# Mutating a nanobody against a Weeksellaceae ankyrin repeat protein

The target is an ankyrin repeat domain-containing protein from Weeksellaceae, possibly a single domain of it: MKKLFSASFILLLLATISAQEITSEIKMMFKNDDITNFKKIISPEMINKCYSIENSSYSLLALSIKMDRPKIFNKLIEEKANLHLICDDKSPLMYAAKYGNADFTQKLLEKGVDKNQKSAKGNTALYYANKYSHSEIIKMLQ

Starting nanobody, numbered sequentially along the chain: QVQLVESGGGLVQAGGSLRLSCAASGSISGFYRQGWYRQAPGKQRELVAAIGYSGRIRYADSVKGRFTLSRDNAKNTVYLQMNSLKPEDTAVYYCNVQGFTPYWGQGTQVTVSS

All structures and binding effects described here were predicted by computation, and none was measured.

## CDR1 and the other binding loops

Changing the binder's Gly30 to Gln gave a mutant that ranked lower than the starting design, the initial baseline. This CDR1 glycine had only grazed the target's Lys31, Met67 and Arg69, and the mutant could not be placed reliably. There may have been too little room for glutamine.

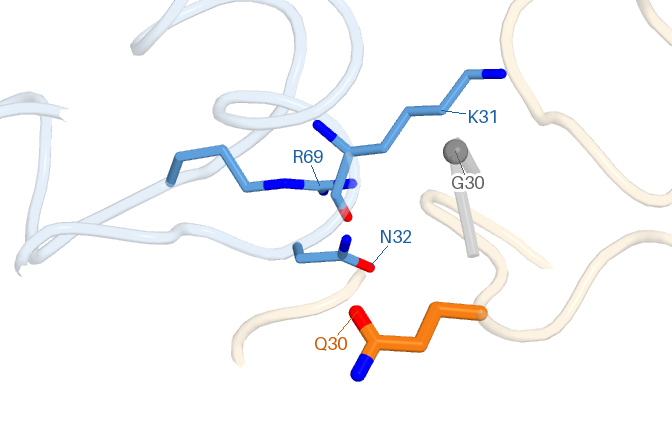
Gly30 to Gln, laid onto the earlier pose, with the old residue gray, the new one orange and target Lys31, Asn32 and Arg69 blue. In every panel, a dashed line is a polar contact in that particular model; the text goes by what most predictions agree on, which may be fewer bonds.

Computed binding went down with Gly30 to Asp plus Phe100 to Tyr. In CDR3, Phe100 had rested against the target's Lys27, Lys31, Ile53 and Met67. A hydroxyl might sit poorly on that largely greasy surface, but the pose was uncertain and either mutation could have been responsible.

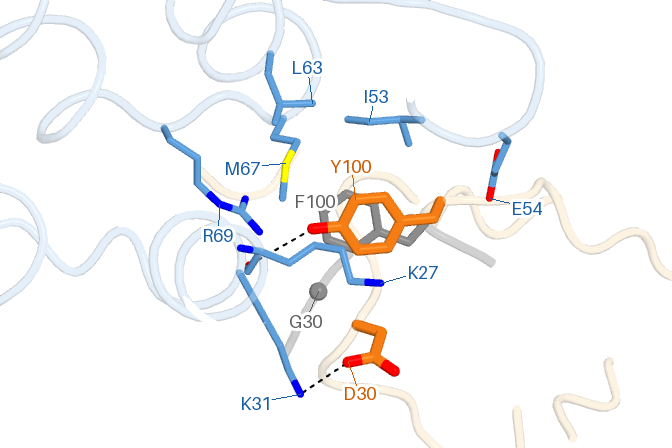
Gly30 to Asp and Phe100 to Tyr, with target Lys27, Lys31, Ile53, Met67 and Arg69.

The mutant combining Ser29 to Tyr with Arg58 to Tyr ranked lower. Ser29 had brushed the target's Lys31 and Asn32, while Arg58 in CDR2 had hydrogen-bonded to target His134 and the Tyr132 backbone. No dependable pose emerged to show how either ring was accommodated.

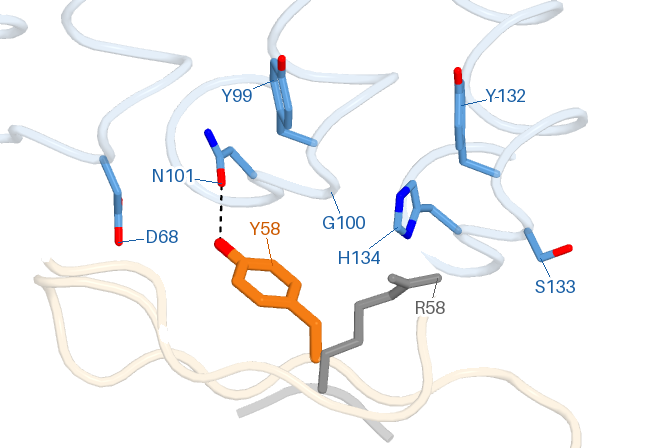
Arg58 to Tyr, with target Gly100, Tyr132 and His134.

Gly30 to Gln together with Tyr32 to Arg was expected to make a weaker binder. Tyr32 had lain against the target's helical residues Lys66 and Met67, and the new placement was unclear. The glutamine had already lowered the ranking alone, so it could have accounted for this result.

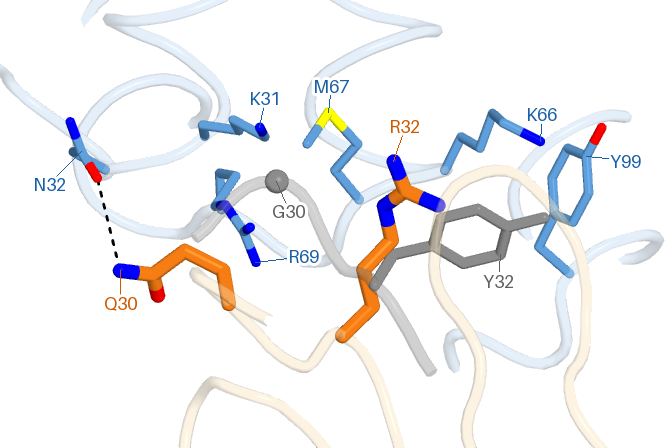
Gly30 to Gln and Tyr32 to Arg, with target Lys31, Lys66, Met67 and Arg69.

On its own, Tyr32 to Arg left computed binding about level, and the baseline stayed. Arginine kept the contacts with target Lys66 and Met67 and also reached Tyr99. Its long aliphatic stem probably stood in for the ring, suggesting that this position did not require an aromatic residue.

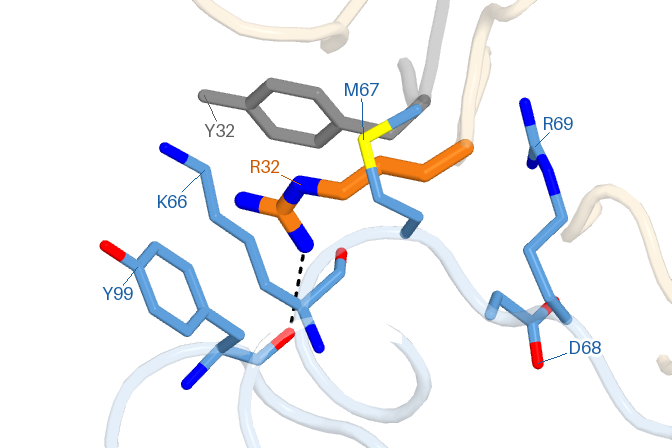
Tyr32 to Arg, with target Lys66, Met67 and Tyr99.

## CDR2 and its surroundings

Pairing Gly30 to Arg with Tyr53 to Leu lowered the ranking. Tyr53 in CDR2 had nestled among the target's loop residues Asp33, Asp68, Arg69 and Pro70, with its own backbone bonded to Asp68. Leucine offered no flat ring and arginine added positive charge near target Lys31 and Arg69, but the uncertain pose confirmed neither explanation.

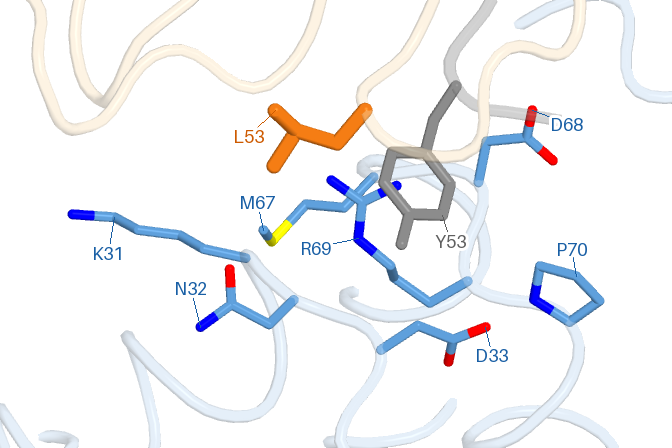
Tyr53 to Leu, with target Asp33, Asp68, Arg69 and Pro70.

Tyr53 to Gly alone sent computed binding down and left the placement in doubt. Glycine could in principle still make the backbone bond to target Asp68, so the loss suggested that the tyrosine side chain mattered, through packing or by steadying CDR2.

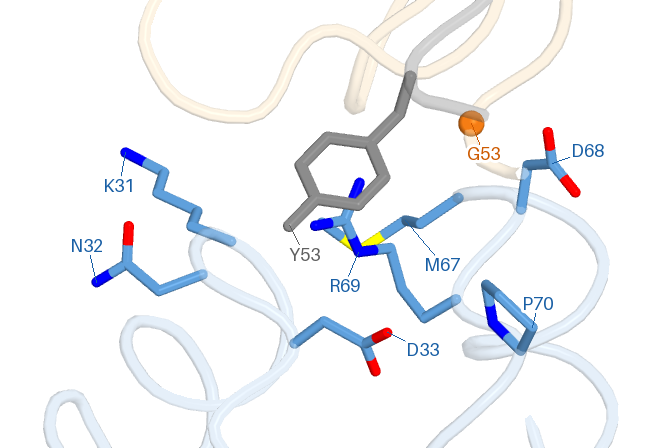
Tyr53 to Gly, with target Asp33, Asp68, Arg69 and Pro70.

A weaker binder was predicted for Tyr53 to Glu with Thr101 to Tyr, and no trustworthy pose was found. Thr101 in CDR3 had made no lasting contact. Glutamate removed the ring and put negative charge near target Asp33 and Asp68, a plausible cost that this pair did not isolate.

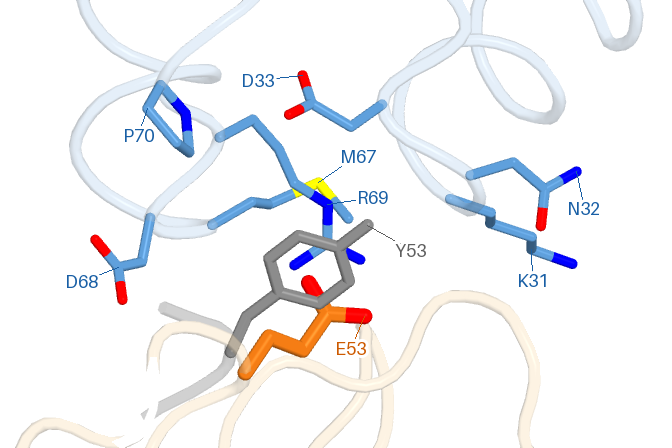
Tyr53 to Glu, laid onto the earlier pose, with target Asp33, Asp68 and Arg69.

Gly30 to Lys plus Tyr32 to Trp also ranked lower. Both added bulk where CDR1 had met the target's Lys31, Lys66, Met67 and Arg69, and lysine added positive charge to a basic neighbourhood. Crowding or repulsion was conceivable, though the complex was too uncertain to tell.

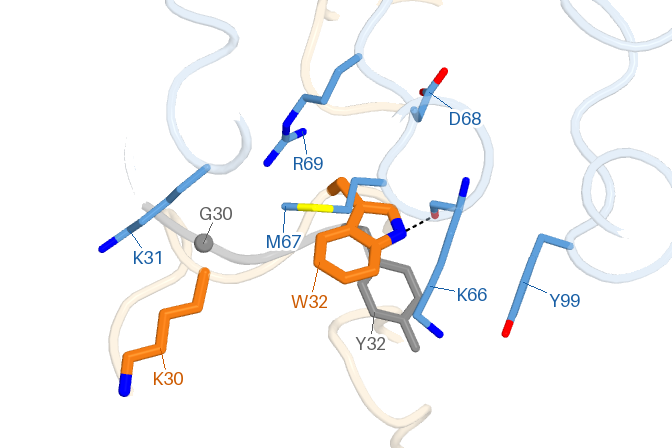
Gly30 to Lys and Tyr32 to Trp, with target Lys31, Lys66, Met67 and Arg69.

With Arg58 to Asn, computed binding went up sharply, and this mutant became the baseline. The shorter side chain gave up the target's Tyr132 and His134 and hydrogen-bonded to the backbone of its loop residue Gly100. Elsewhere, the binder's Arg33 gained bonds to the backbone of target Ile65 and Lys66 and leaned on Tyr99. Binder Tyr53 stopped packing against Asp68, and Phe100 left Lys31. The small amide seemingly let the nanobody settle closer, bringing Arg33 into play.

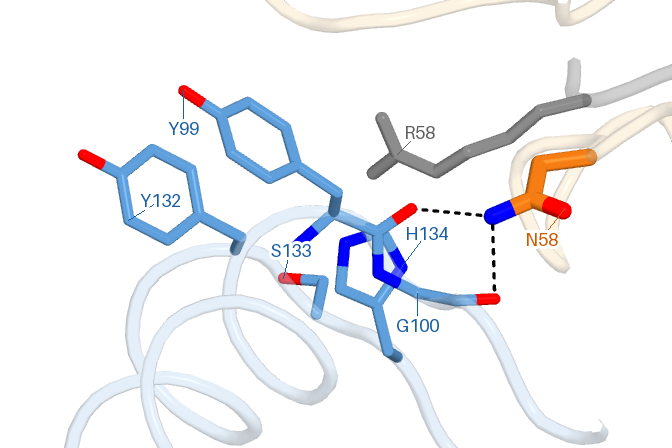
Arg58 to Asn, with target Gly100, Tyr132 and His134.

## Around the target's Met67

Against this baseline, Tyr32 to Phe with Ser54 to Asn ranked far lower and had no reliable pose. Phenylalanine retained the ring that had touched target Lys66 and Met67. Ser54 had bonded to target Asp68 through both backbone and side chain while touching Pro70, a snug arrangement that asparagine may have disturbed. The two effects could not be separated.

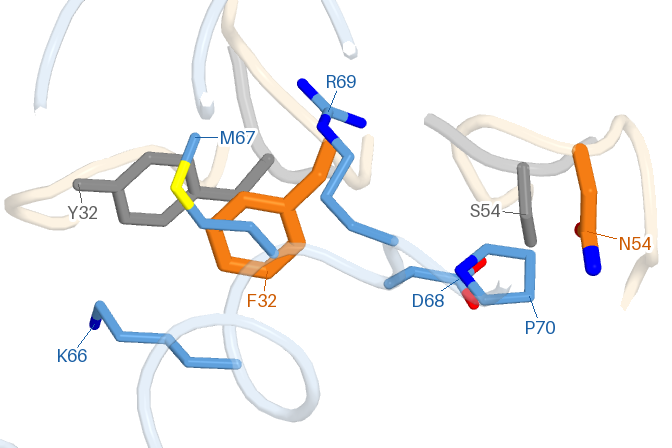
Tyr32 to Phe and Ser54 to Asn, with target Lys66, Met67, Asp68 and Pro70.

Computed binding fell steeply for Tyr32 to Val plus Gly52 to Gln. Valine shortened the side chain facing target Lys66 and Met67, while glutamine added bulk where Gly52 in CDR2 had just skimmed target Asp68. With the placement unresolved, a clash there remained a guess.

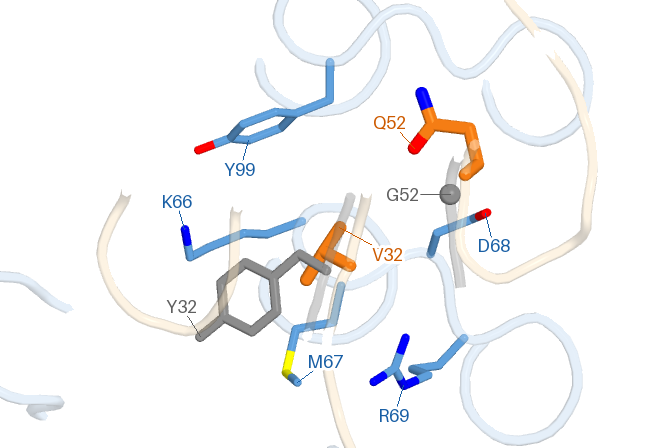
Tyr32 to Val and Gly52 to Gln, with target Lys66, Met67 and Asp68.

Gly30 to Asp combined with Tyr32 to Asp was expected to give a much weaker binder. Asp32 traded the Lys66 and Met67 contacts for a salt bridge to target Arg69. Position 30 lost the backbone bond to Arg69 it had in this baseline and found no steady partner. The pose shifted, drawing binder Ser29 and Phe31 onto target Lys31 and Asn32, while Arg33 lost its hold on Ile65, Lys66 and Tyr99. The new contacts apparently did not repay that loss.

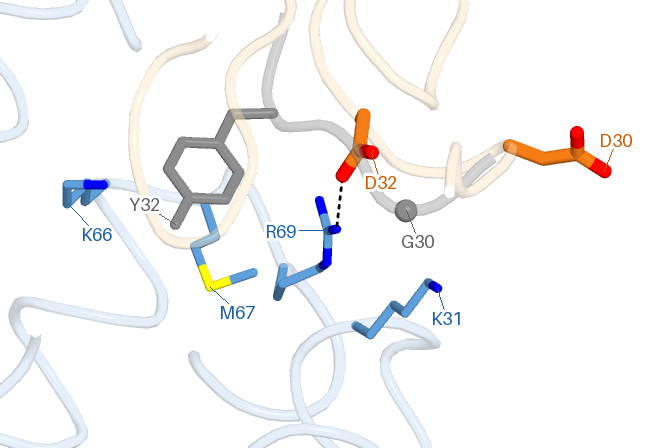
Gly30 to Asp and Tyr32 to Asp, with target Lys31, Lys66, Met67 and Arg69.

The mutant with Phe31 to Ile and Phe100 to Tyr ranked far lower. Ile31 preserved the backbone bond to target Arg69, and Tyr100 stayed on Ile53 and Met67 while adding packing and a hydrogen bond at Lys27. Despite these and other small gains, binder Arg33 again lost its bonds to the Ile65 and Lys66 backbone, which may have mattered more.

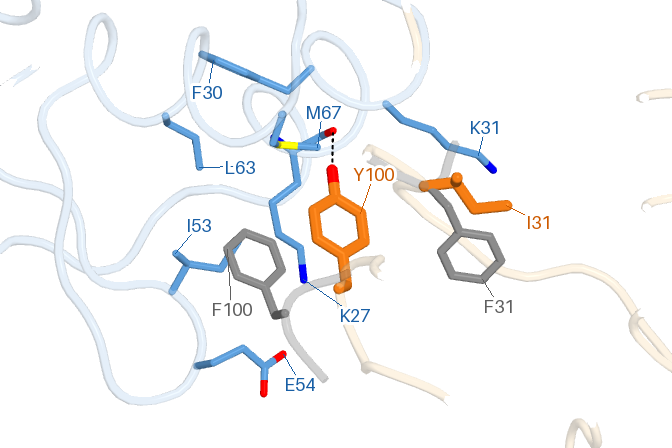
Phe31 to Ile and Phe100 to Tyr, with target Lys27, Ile53 and Met67.

Tyr32 to Asn with Gly99 to Ala ranked higher, and both were carried forward. The binder's new Asn32 let go of target Lys66, kept Met67 and hydrogen-bonded to Arg69, although binder Arg56 lost a bond to the Gly100 backbone. Unlike aspartate earlier, the neutral amide reached Arg69 with Arg33 still in place. Ala99 had no steady contact, like the glycine before it, but might have stiffened CDR3, so the credit belonged to the pair.

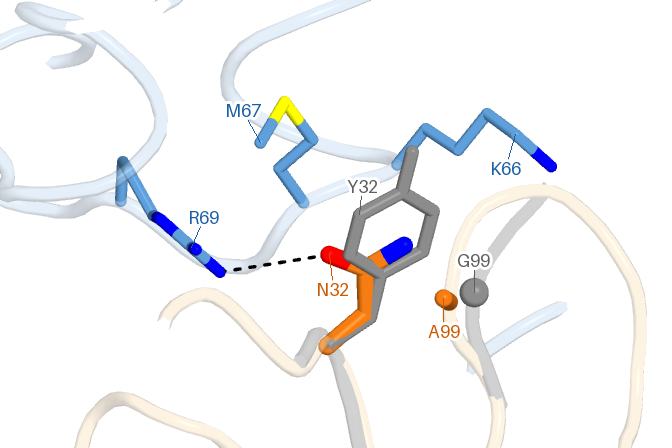
Tyr32 to Asn and Gly99 to Ala, with target Lys66, Met67 and Arg69.

## The target's Lys31, Lys66 and Gly100

A stronger binder was predicted for Gly30 to Asp plus Gln98 to Glu, and this pair became the baseline. Asp30 formed a salt bridge with target Lys31, while binder Ser29 settled against that lysine and took over the backbone bond to Arg69. Position 98 in CDR3, previously without a steady partner, now bridged to target Lys66 and hydrogen-bonded to Tyr99. Binder Arg56 regained Gly100, and Tyr53 lost target Asn32 and Asp33. Matching acids to lysines probably helped, though Asp30 had appeared in two lower-ranked mutants, so context seemed to matter.

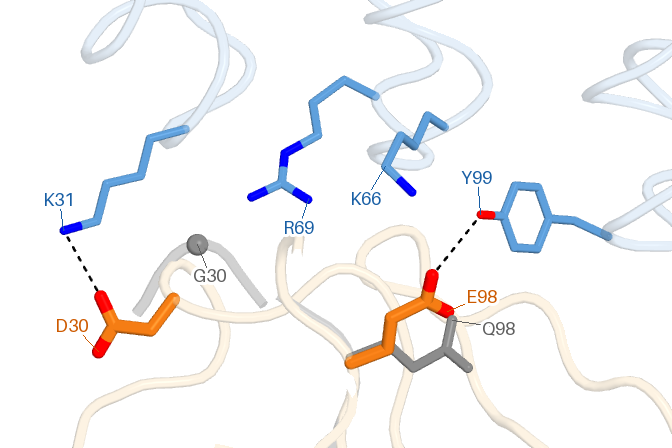
Gly30 to Asp and Gln98 to Glu, with target Lys31, Lys66, Arg69 and Tyr99.

Computed binding went down with Ser29 to Leu and Asp30 to Glu. Leu29 lost serine's contacts with target Lys31 and Arg69, and Glu30 only brushed Lys31. Binder Tyr53 recovered target Asn32 and Asp33, but the bridge from Glu98 to Lys66 disappeared. Since the charge was unchanged, side-chain size and shape were the likelier cause.

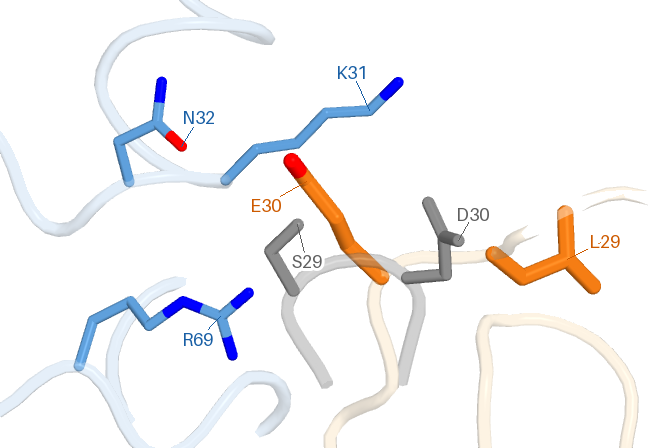
Ser29 to Leu and Asp30 to Glu, with the old binder laid onto the new pose, beside target Lys31, Asn32 and Arg69.

Phe31 to Glu together with Arg56 to Leu ranked far lower. Glu31 kept the backbone bond to target Arg69. Leu56 in CDR2 still touched target Asn101, but lost Ala102 and could not donate arginine's hydrogen bond to Gly100. Binder Tyr53 and Phe100 gained packing, while Ser29 lost its contacts and the binder's Asn32 left Met67. Either mutation could have loosened CDR1.

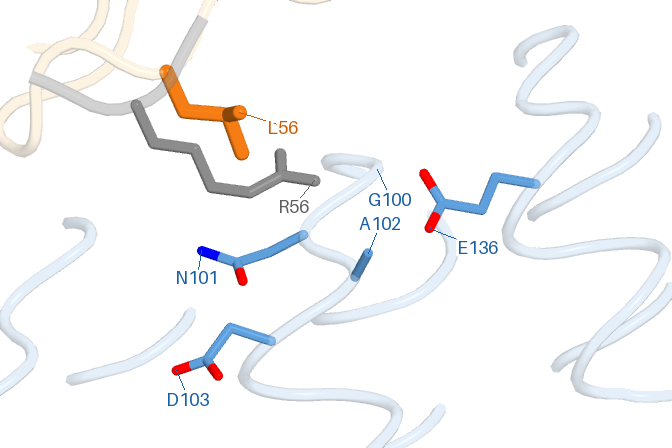
Arg56 to Leu, with target Gly100, Asn101 and Ala102.

## What this target wants from a binder

The best design carried Gly30 to Asp, Tyr32 to Asn, Arg58 to Asn, Gln98 to Glu and Gly99 to Ala. It ranked far higher than the start, with a confidently predicted interface.

Its sequence: QVQLVESGGGLVQAGGSLRLSCAASGSISDFNRQGWYRQAPGKQRELVAAIGYSGRINYADSVKGRFTLSRDNAKNTVYLQMNSLKPEDTAVYYCNVEAFTPYWGQGTQVTVSS

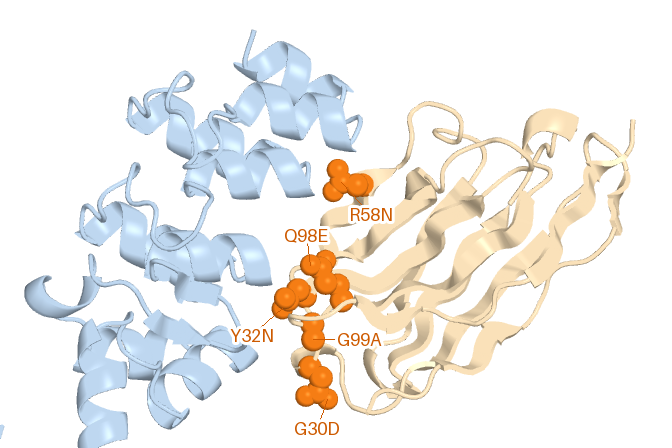
The whole final complex, with the target pale blue, the binder pale orange and the changed side chains as orange spheres.

The predictions favored a binder gripping the target from Ile65 to Pro70. Binder Arg33 bonded to the backbone of Ile65 and Lys66, Asn32 met Met67 and Arg69, and Tyr53 and Ser54 held Asp68. Phe100 supplied a hydrophobic ring for the patch around target Ile53, Tyr58, Leu63 and Met67.

At the target's Gly100 backbone, they favored hydrogen-bond donors: arginine at binder position 56 and a short amide at 58, the only gain traced to one mutation. Acids at binder positions 30 and 98, introduced together, suited target Lys31 and Lys66.

The predictions argued against stripping the ring from Tyr53, placing long side chains at position 30, or shifting Arg33 off its partners. Larger residues at 29, 52 and 54, replacements for Phe31, and tyrosine at 100 also looked unfavorable, although each was tested only alongside another mutation.